Engineer: A histidine on a strand of this target, a bacterial 8-oxo-dGTP diphosphatase, meets a cluster of aromatic and aliphatic side chains from the starting nanobody.

The target is: MNPVKKVYAYVVRYVEGEPQILTLQPLENLSDLRVPRRILKNQEDTYSSVLQEVKDQTGIEEFEDMTFVTDDLWKSEDGNLYHRFFYRLVTADESGEVSDSDDFHMQWISREEQVPFQEGYGDYISRVF

The starting nanobody is: EVQLQASGGGFVQPGGSLRLSCAASGYTSSIAAMGWFRQAPGKEREFVSAIFRSGSAITYYADSVKGRFTISRDNSKNTVYLQMNSLRAEDTATYYCAPSSDPGDVSDPGLYAYWGQGTQVTVSS

Structure prediction before any mutation:
């Protein structure tokens, strides 16, 4: 039985040389931060899927850099087994605001801010900060 | 730059077995996965198997080799192996190993930038 694929995007910008990462704060629960992520259906490509998810969630379509961070085998608290893929995406424009969606407040978090992430979202953030 | 050395090919009768090795050196820390592909004369290069480099070492196989081939790795040697059992005439090909830094679709040869030297596998009665 093959694990279900799941992609996560660490969207990074640099402001005066310092990295910031884009987070999605649910409008219902301010303590549960996310990053863009997508559960993949059969035969979906991880690279194109993570780009599409970032575009769908944030409207960002153009990146200076995109690198694969890592993968793992991960069992969620609900017992689902995932093959997870983490990507780092560097935006071209550090001055732009990302508009909130219907479900999320969008905010850029600096390295010095200590913020709680929902289960699994922050697992490899130290590799991109 | 990654240096690749595939070995272990040879001549074998149908039903026989071979074990291929692919040793990688150089900038191996950036490799997401190692893949095996094969190419018969007059045909396109086709996916055989891949293994992810992370600790989970997740494996993928083409349908035509599932149950007969096993991919594995030795972390200490940066070496990937392909154990080929129950070989058939249609497995005859040059086998290539290739690294990828992007795990997009490991079965897509377009995601692999460098192809090492191949090793010939010939299955003949």
């Amino acid at each position: 039985m093959n694990p279900v694929k799941k992609v996560y995007a660490y969207v990074v910008r640099y402001v005066e040389g310092e990295p910031q990462i884009l987070t999605l704060q649910p409008l219902e629960n301010l303590s549960d931060l996310r990053v863009p992520r997508r559960i993949l259906k059969n035969q979906e490509d991880t690279y194109s899927s993570v780009l599409q998810e970032v575009k769908d969630q944030t409207g960002i379509e153009e990146f200076e850099d995109m690198t694969f961070v890592t993968d793992d085998l991960w069992k969620s608290e609900d017992g689902n087994l995932y093959h997870r893929f983490f990507y780092r995406l560097v935006t071209a424009d550090e001055s732009g605001e990302v508009s909130d969606s219907d479900d999320f407040h969008m905010q850029w978090i600096s390295r010095e801010e200590q913020v709680p992430f929902q289960e699994g979202y922050g697992d490899y953030i130290s590799r991109v900060f | 730059e990654v240096q690749l050395q595939a070995s272990g090919g040879g001549f074998v009768q149908p039903g026989g077995s071979l074990r291929l090795s692919c040793a990688a050196s150089g900038y191996t820390s950036s490799i997401a996965a190692m893949g095996w592909f094969r190419q018969a004369p007059g045909k396109e290069r086709e996916f055989v198997s891949a293994i992810f480099r992370s600790g989970s070492a997740i494996t993928y196989y083409a349908d035509s080799v599932k149950g007969r081939f096993t991919i594995s790795r030795d972390n200490s040697k940066n070496t990937v192996y392909l154990q080929m059992n129950s070989l058939r005439a249609e497995d005859t090909a040059t086998y290539y190993c290739a690294p990828s830094s992007d795990p997009g679709d490991v079965s897509d040869p377009g995601l692999y930038a460098y192809w090492g030297q191949g090793t010939q596998v010939t299955v003949s009665s």

Analyst: That is target His83. The binder's CDR2 and framework Tyr60 cover it and nearby strands, while CDR3 reaches toward target Asp45 and Thr46. All structures and binding effects here are computed, and none has been tested experimentally.

Engineer: What does Phe52Met do? In CDR2, the binder's ring rests against target Asp71, His83 and Phe85.

Analyst: The candidate ranks lower than the start and has no reliable placement on the target. A flexible thioether may not replace the ring's broad surface in this setting.

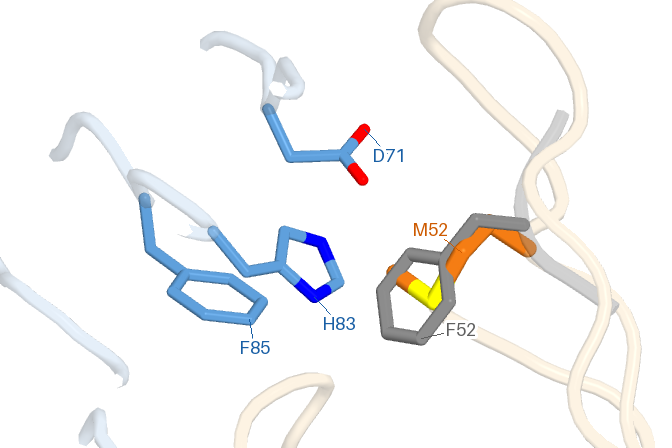
Phe52Met beside target Asp71, His83 and Phe85, with the old side chain gray, the new one orange and target residues blue. These views use one predicted model apiece and draw its polar contacts as dashes; the text goes by what most predictions agree on, which may be fewer bonds.

Engineer: And Ala32Met/Phe52Lys? That changes the same ring along with CDR1's Ala32, which touches target Phe68.

Analyst: Predicted binding is weaker, and the binding mode is uncertain. Burying lysine's charge could be costly, though the two effects cannot be separated.

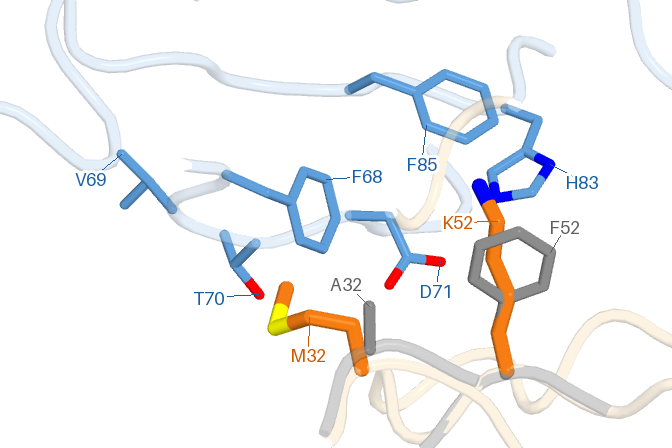
Ala32Met/Phe52Lys overlaid on the earlier pose, with target Phe68, Asp71, His83 and Phe85.

Engineer: In CDR3, the backbone of Gly104 hydrogen-bonds to target Thr46, and that of Asp105 to target Asp45. How does Gly104Ser/Asp105Arg fare?

Analyst: It is predicted to be deleterious. No dependable complex emerges, perhaps because the new side chains disturb the loop shape behind those bonds.

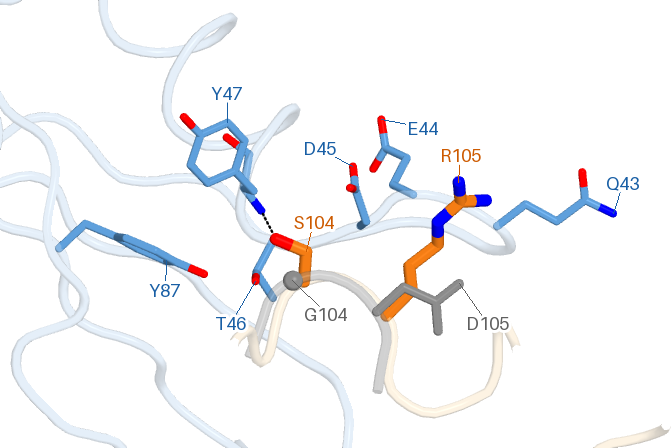
Gly104Ser/Asp105Arg near target Asp45, Thr46 and Tyr47.

Engineer: What about Asp105Gly alone, at that backbone contact with target Asp45?

Analyst: Predicted affinity decreases, and the placement is unresolved. Glycine can still make backbone bonds, but a second consecutive glycine may leave the loop too mobile.

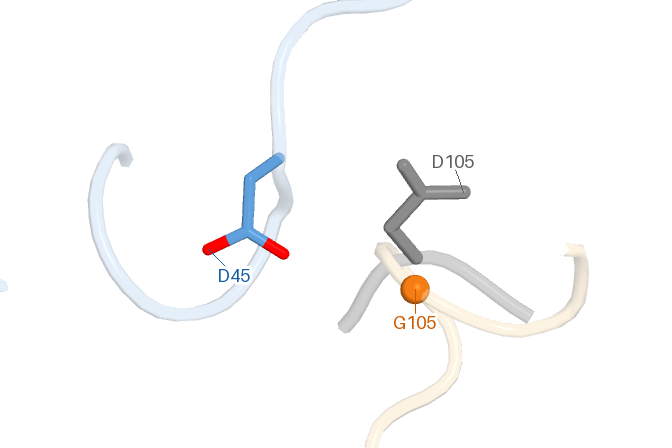
Asp105Gly beside target Asp45.

Engineer: Phe52Arg/Ile58Ser changes both CDR2 residues lying against target His83. Ile58 also touches target Leu73. What happens?

Analyst: This ranks lower, with no clear docking arrangement. Exchanging two hydrophobic side chains for a charged one and a small polar one plausibly spoils the packing over the strands.

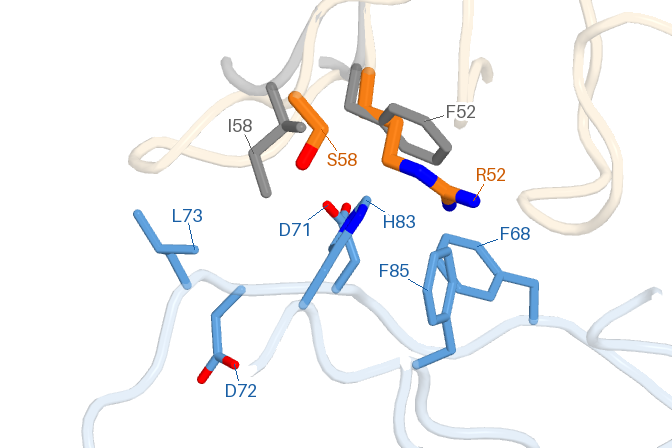
Phe52Arg/Ile58Ser overlaid on the earlier pose, with target Asp71, Leu73, His83 and Phe85.

Engineer: Binder Ser54 hydrogen-bonds to target Asp71, while binder Asp102 touches target Tyr47 and hydrogen-bonds to Tyr87. What of Ser54Gly/Asp102Gly?

Analyst: Predicted binding is weaker, so the start remains the running best. The new contacts are uncertain. Lost polar groups or looser loops could be responsible, at either position.

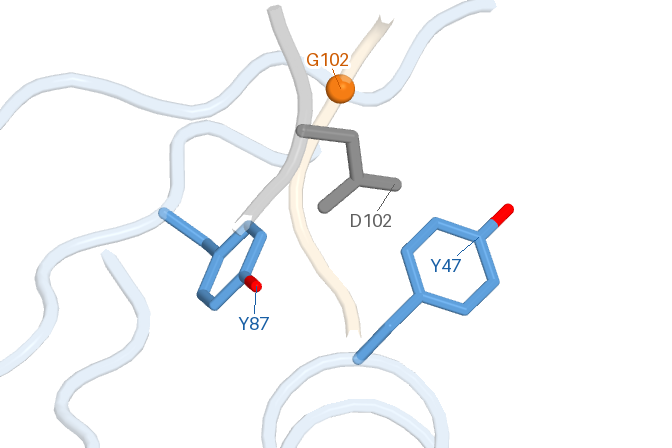
Asp102Gly overlaid on the earlier pose, with target Tyr47 and Tyr87.

Engineer: Asp108Asn alters a CDR3 residue with no persistent target contact. Does it matter?

Analyst: It ranks higher and becomes the running best. Asn108 makes no lasting contact in this candidate either, so the contacts do not explain the gain. Removing a negative charge might help near an acidic surface.

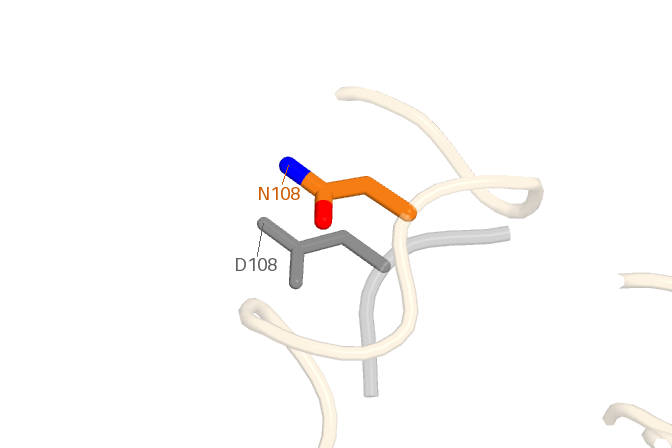
Asp108Asn, with no target residue close enough to be drawn.

Engineer: With Asn108 carried forward, what does Gly55Glu/Asp105Glu do? CDR2's Gly55 has no stable partner, and Asp105 now only grazes target Asp45.

Analyst: Predicted affinity increases, and both substitutions are kept. Glu105 forms a salt bridge with target Lys5, while Glu55 finds no regular partner. Binder Asp102 gains contact with target Asp45 and hydrogen bonds to Thr46, and binder Tyr60 loses contact with target Lys5. Glutamate's extra reach at 105 is a plausible reason, although Glu55 may contribute.

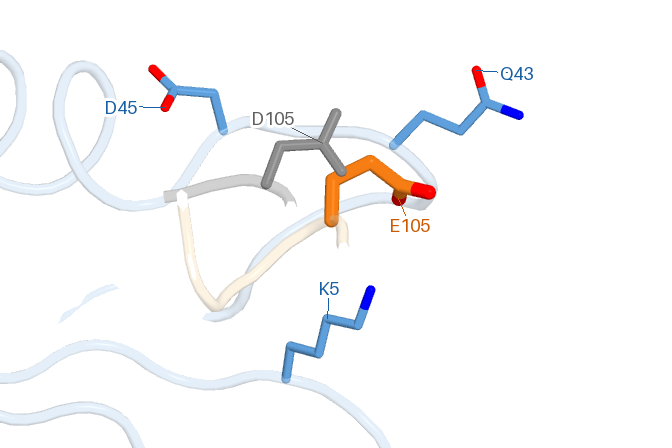
Asp105Glu with target Lys5, Gln43 and Asp45.

Engineer: Binder Ile58 now sits against target Asp72, Leu73 and His83. How does Ile58Leu compare?

Analyst: It ranks lower than the running best. Leucine keeps target Leu73 and His83 but loses Asp72, and binder Tyr60 loses target Asn2. The two side chains are isomers, which suggests that isoleucine's branching near the backbone fits better here.

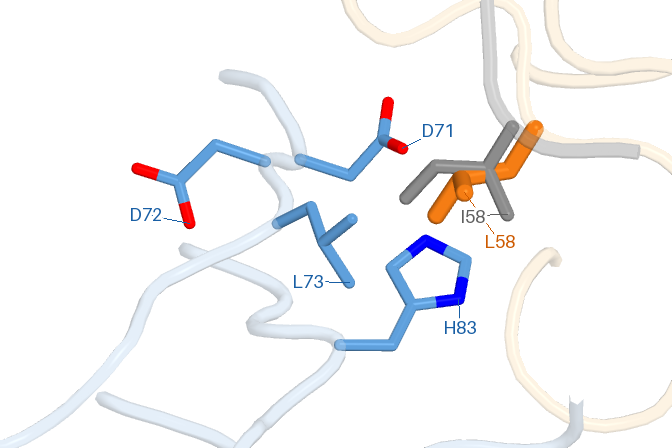
Ile58Leu with target Asp72, Leu73 and His83.

Engineer: And Asp102Tyr/Glu105Tyr? Asp102 hydrogen-bonds to target Thr46 and the Tyr47 backbone, close to the like charge of Asp45. Glu105 pairs with target Lys5.

Analyst: Predicted binding is much weaker, and no trustworthy arrangement appears. Aspartate suits exposed backbone amides at the start of a helix, which may outweigh the nearby repulsion. Bulky, neutral tyrosines probably reproduce neither that interaction nor the salt bridge.

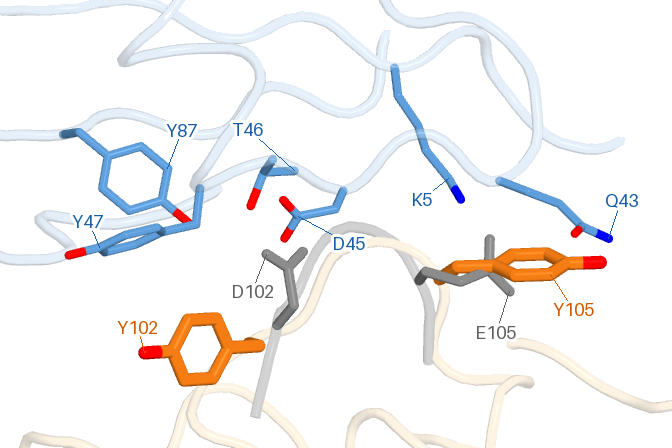
Asp102Tyr/Glu105Tyr overlaid on the earlier pose, with target Lys5, Asp45, Thr46 and Tyr47.

Engineer: Glu105Asp/Asn108Asp restores two starting residues, one at the bridge to target Lys5 and one without a consistent contact. What follows?

Analyst: Predicted affinity decreases. Asp105 merely brushes target Lys5 and Gln43, and binder Asp102 loses its bond to the target's Tyr47 backbone. That fits a need for length as well as charge at 105, though the restored charge at 108 could also count.

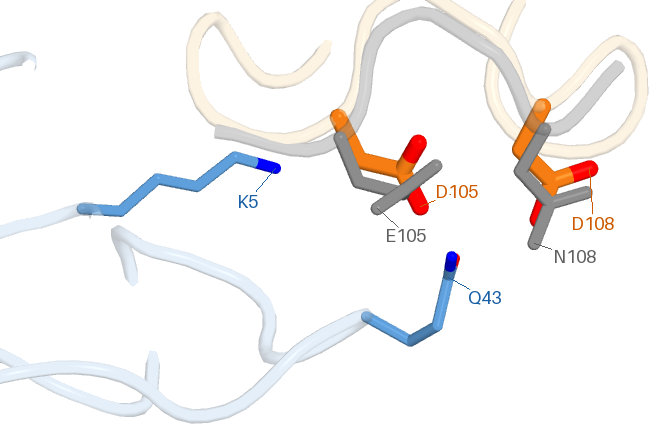
Glu105Asp/Asn108Asp with target Lys5 and Gln43.

Engineer: What about Phe52Pro/Gly104Arg? Phe52 still covers target Asp71, His83 and Phe85, and the Gly104 backbone now hydrogen-bonds to target Lys5.

Analyst: The pair is predicted to be strongly deleterious, leaving the complex poorly defined. Proline could distort CDR2, and arginine could bring unwelcome bulk and positive charge near that lysine.

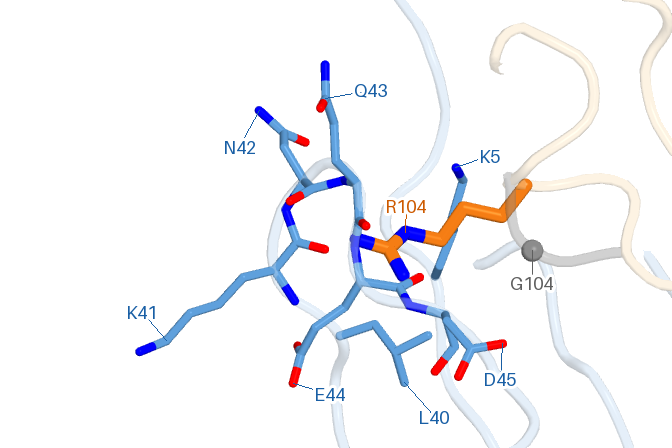
Gly104Arg overlaid on the earlier pose, with target Lys5, Leu40, Gln43 and Asp45.

Engineer: How does Phe52Ser/Gly104Asp do, replacing the same ring and glycine at those contacts?

Analyst: It ranks far lower, without a credible placement. Serine probably leaves the ring's space unfilled, while aspartate may strain a turn suited to glycine. Either could account for the loss.

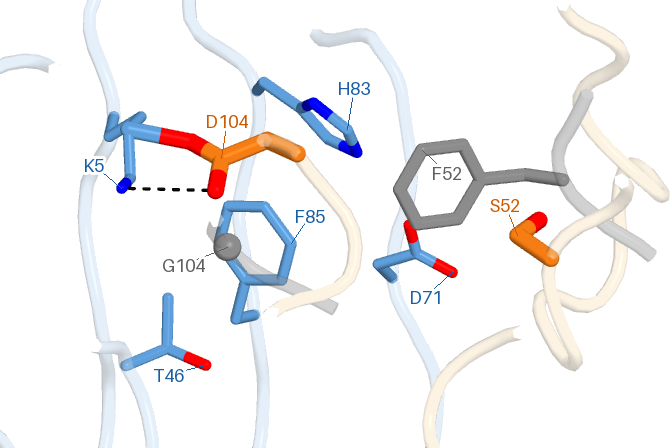
Phe52Ser/Gly104Asp with target Lys5, Thr46, Asp71, His83 and Phe85.

Engineer: What does Ile58Asn do on its own, where isoleucine meets target Asp72, Leu73 and His83?

Analyst: Predicted affinity decreases sharply, and the binder's position becomes uncertain. Asparagine is not much smaller, so the likely problem is a polar amide where the target's leucine favors a hydrocarbon neighbor.

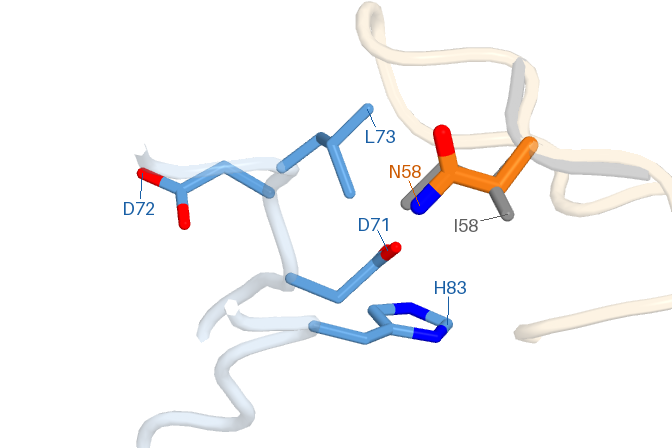
Ile58Asn overlaid on the earlier pose, with target Asp72, Leu73 and His83.

Engineer: And Ile58Asn/Gly104Leu, which also replaces the glycine bonded to target Lys5?

Analyst: This too ranks far lower than the running best, with no settled binding mode. Asn58 alone causes a large drop, so little can be inferred about Leu104.

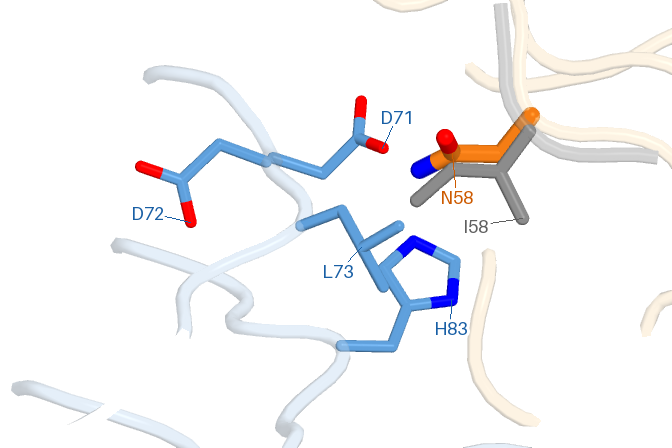
Ile58Asn from the paired candidate overlaid on the earlier pose, with target Asp72, Leu73 and His83.

Engineer: Ile58Tyr puts a ring in place of the isoleucine touching target Asp72, Leu73 and His83. What is the prediction?

Analyst: It is predicted to be deleterious. Tyrosine keeps target Leu73 and His83, reaches Pro3 and hydrogen-bonds to Asn2, but loses Asp72. Binder Asp102 gains contact with target Tyr47 while giving up Asp45 and its bonds to Thr46. The larger side chain may gain local contacts at the expense of CDR3's fit.

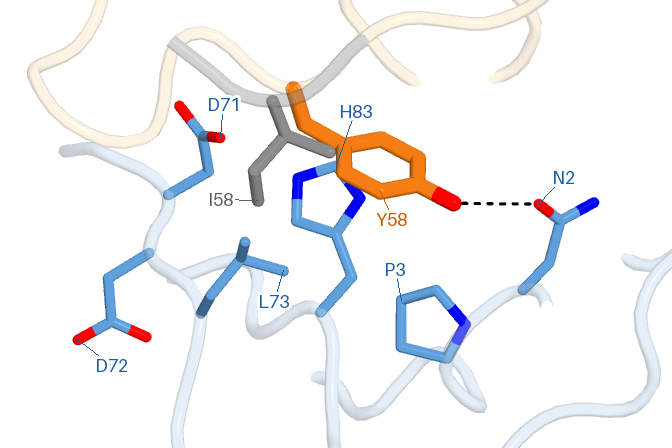
Ile58Tyr with target Asn2, Pro3, Leu73 and His83.

Engineer: How about Ala32Leu/Phe52Met? Ala32 touches target Phe68, and Phe52 lies against target Asp71, His83 and Phe85.

Analyst: Predicted binding is much stronger, making this the running best. Leu32 rests on target Phe68, and Met52 keeps target Asp71 and His83 but not Phe85. Binder Glu55 now hydrogen-bonds to target Thr70 and forms a salt bridge with Arg127. Binder Ser56 settles against target Asp71, while binder Pro103 leaves target Phe68.

Leucine may cover that ring more fully while flexible methionine lets CDR2 sit closer. Yet Phe52Met alone ranks lower in the starting design, so its effect may depend on Leu32 or on the substitutions already kept. No candidate isolates Leu32.

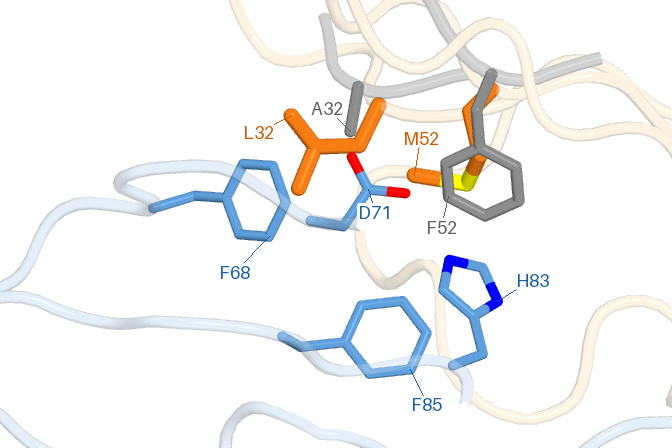
Ala32Leu/Phe52Met with target Phe68, Asp71, His83 and Phe85.

Engineer: On that background, what does Pro103Thr/Gly104Asp do? Pro103 nestles against target Thr46 and Phe85, and the Gly104 backbone bonds to target Lys5.

Analyst: It ranks far lower, and the binder shifts on the target. Thr103 only skims target Lys5 and His83, and Asp104 hydrogen-bonds to the target's Gln43 backbone. Binder Asp102 moves away from target Asp45 and pairs with Lys5, losing bonds to the Thr46 side chain and Tyr47 backbone. Proline and glycine probably maintain a loop shape worth more than these new polar contacts.

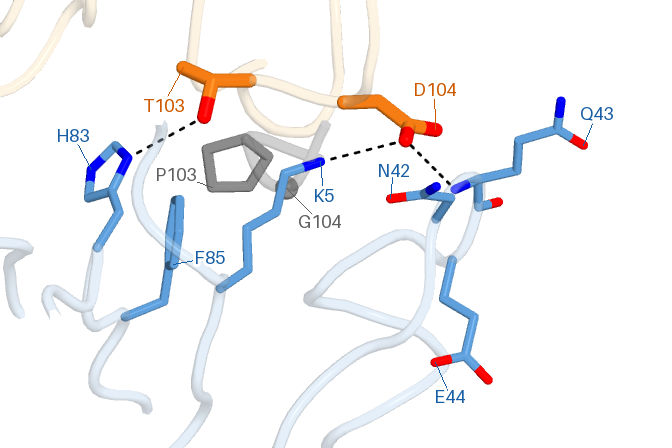
Pro103Thr/Gly104Asp with the old binder overlaid on the new pose, near target Lys5, Gln43, His83 and Phe85.

Engineer: Which design is best overall?

Analyst: The one carrying Ala32Leu/Phe52Met/Gly55Glu/Asp105Glu/Asp108Asn. It ranks far higher than the start, and its interface is predicted with confidence.

Its sequence is: EVQLQASGGGFVQPGGSLRLSCAASGYTSSILAMGWFRQAPGKEREFVSAIMRSESAITYYADSVKGRFTISRDNSKNTVYLQMNSLRAEDTATYYCAPSSDPGEVSNPGLYAYWGQGTQVTVSS

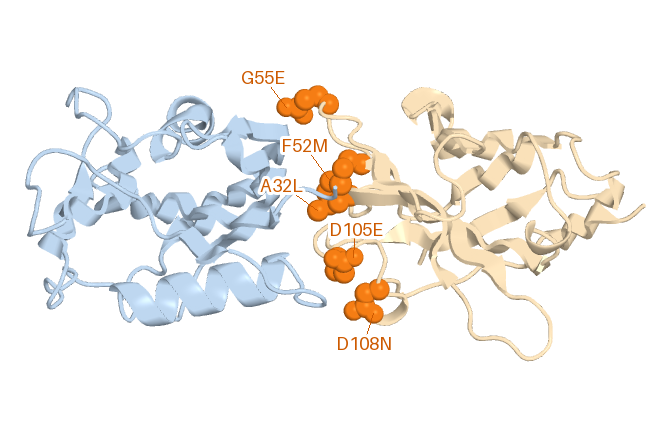
The whole final complex, with the target pale blue, the binder pale orange and side chains that differ from the start as orange spheres.

Engineer: What does this target want from a binder?

Analyst: The predictions favor well-fitted hydrophobic cover over the strands: binder Leu32 on target Phe68, Met52 on target Asp71 and His83, and Ile58 on target Leu73 and His83, with binder Tyr60 alongside. Methionine at 52 is supported only together with Leu32 and the other retained substitutions.

Around that center, they favor glutamates at binder positions 55 and 105, long enough to reach target Arg127 and Lys5. Binder Ser54 and Ser56 hydrogen-bond to target Asp71, and the neutral Asn108 bonds to target Gln43 in the final model. In CDR3, they favor keeping Asp102, Pro103 and Gly104, which together engage target Thr46, Tyr47, Phe85 and Lys5.

They disfavor a polar, aromatic or differently branched replacement for binder Ile58. Candidates with a positive charge, serine or proline at 52, or without glycine at 104, also rank lower, although those changes always come paired with another. An added hydrogen bond or salt bridge does not appear to pay when it unsettles CDR3.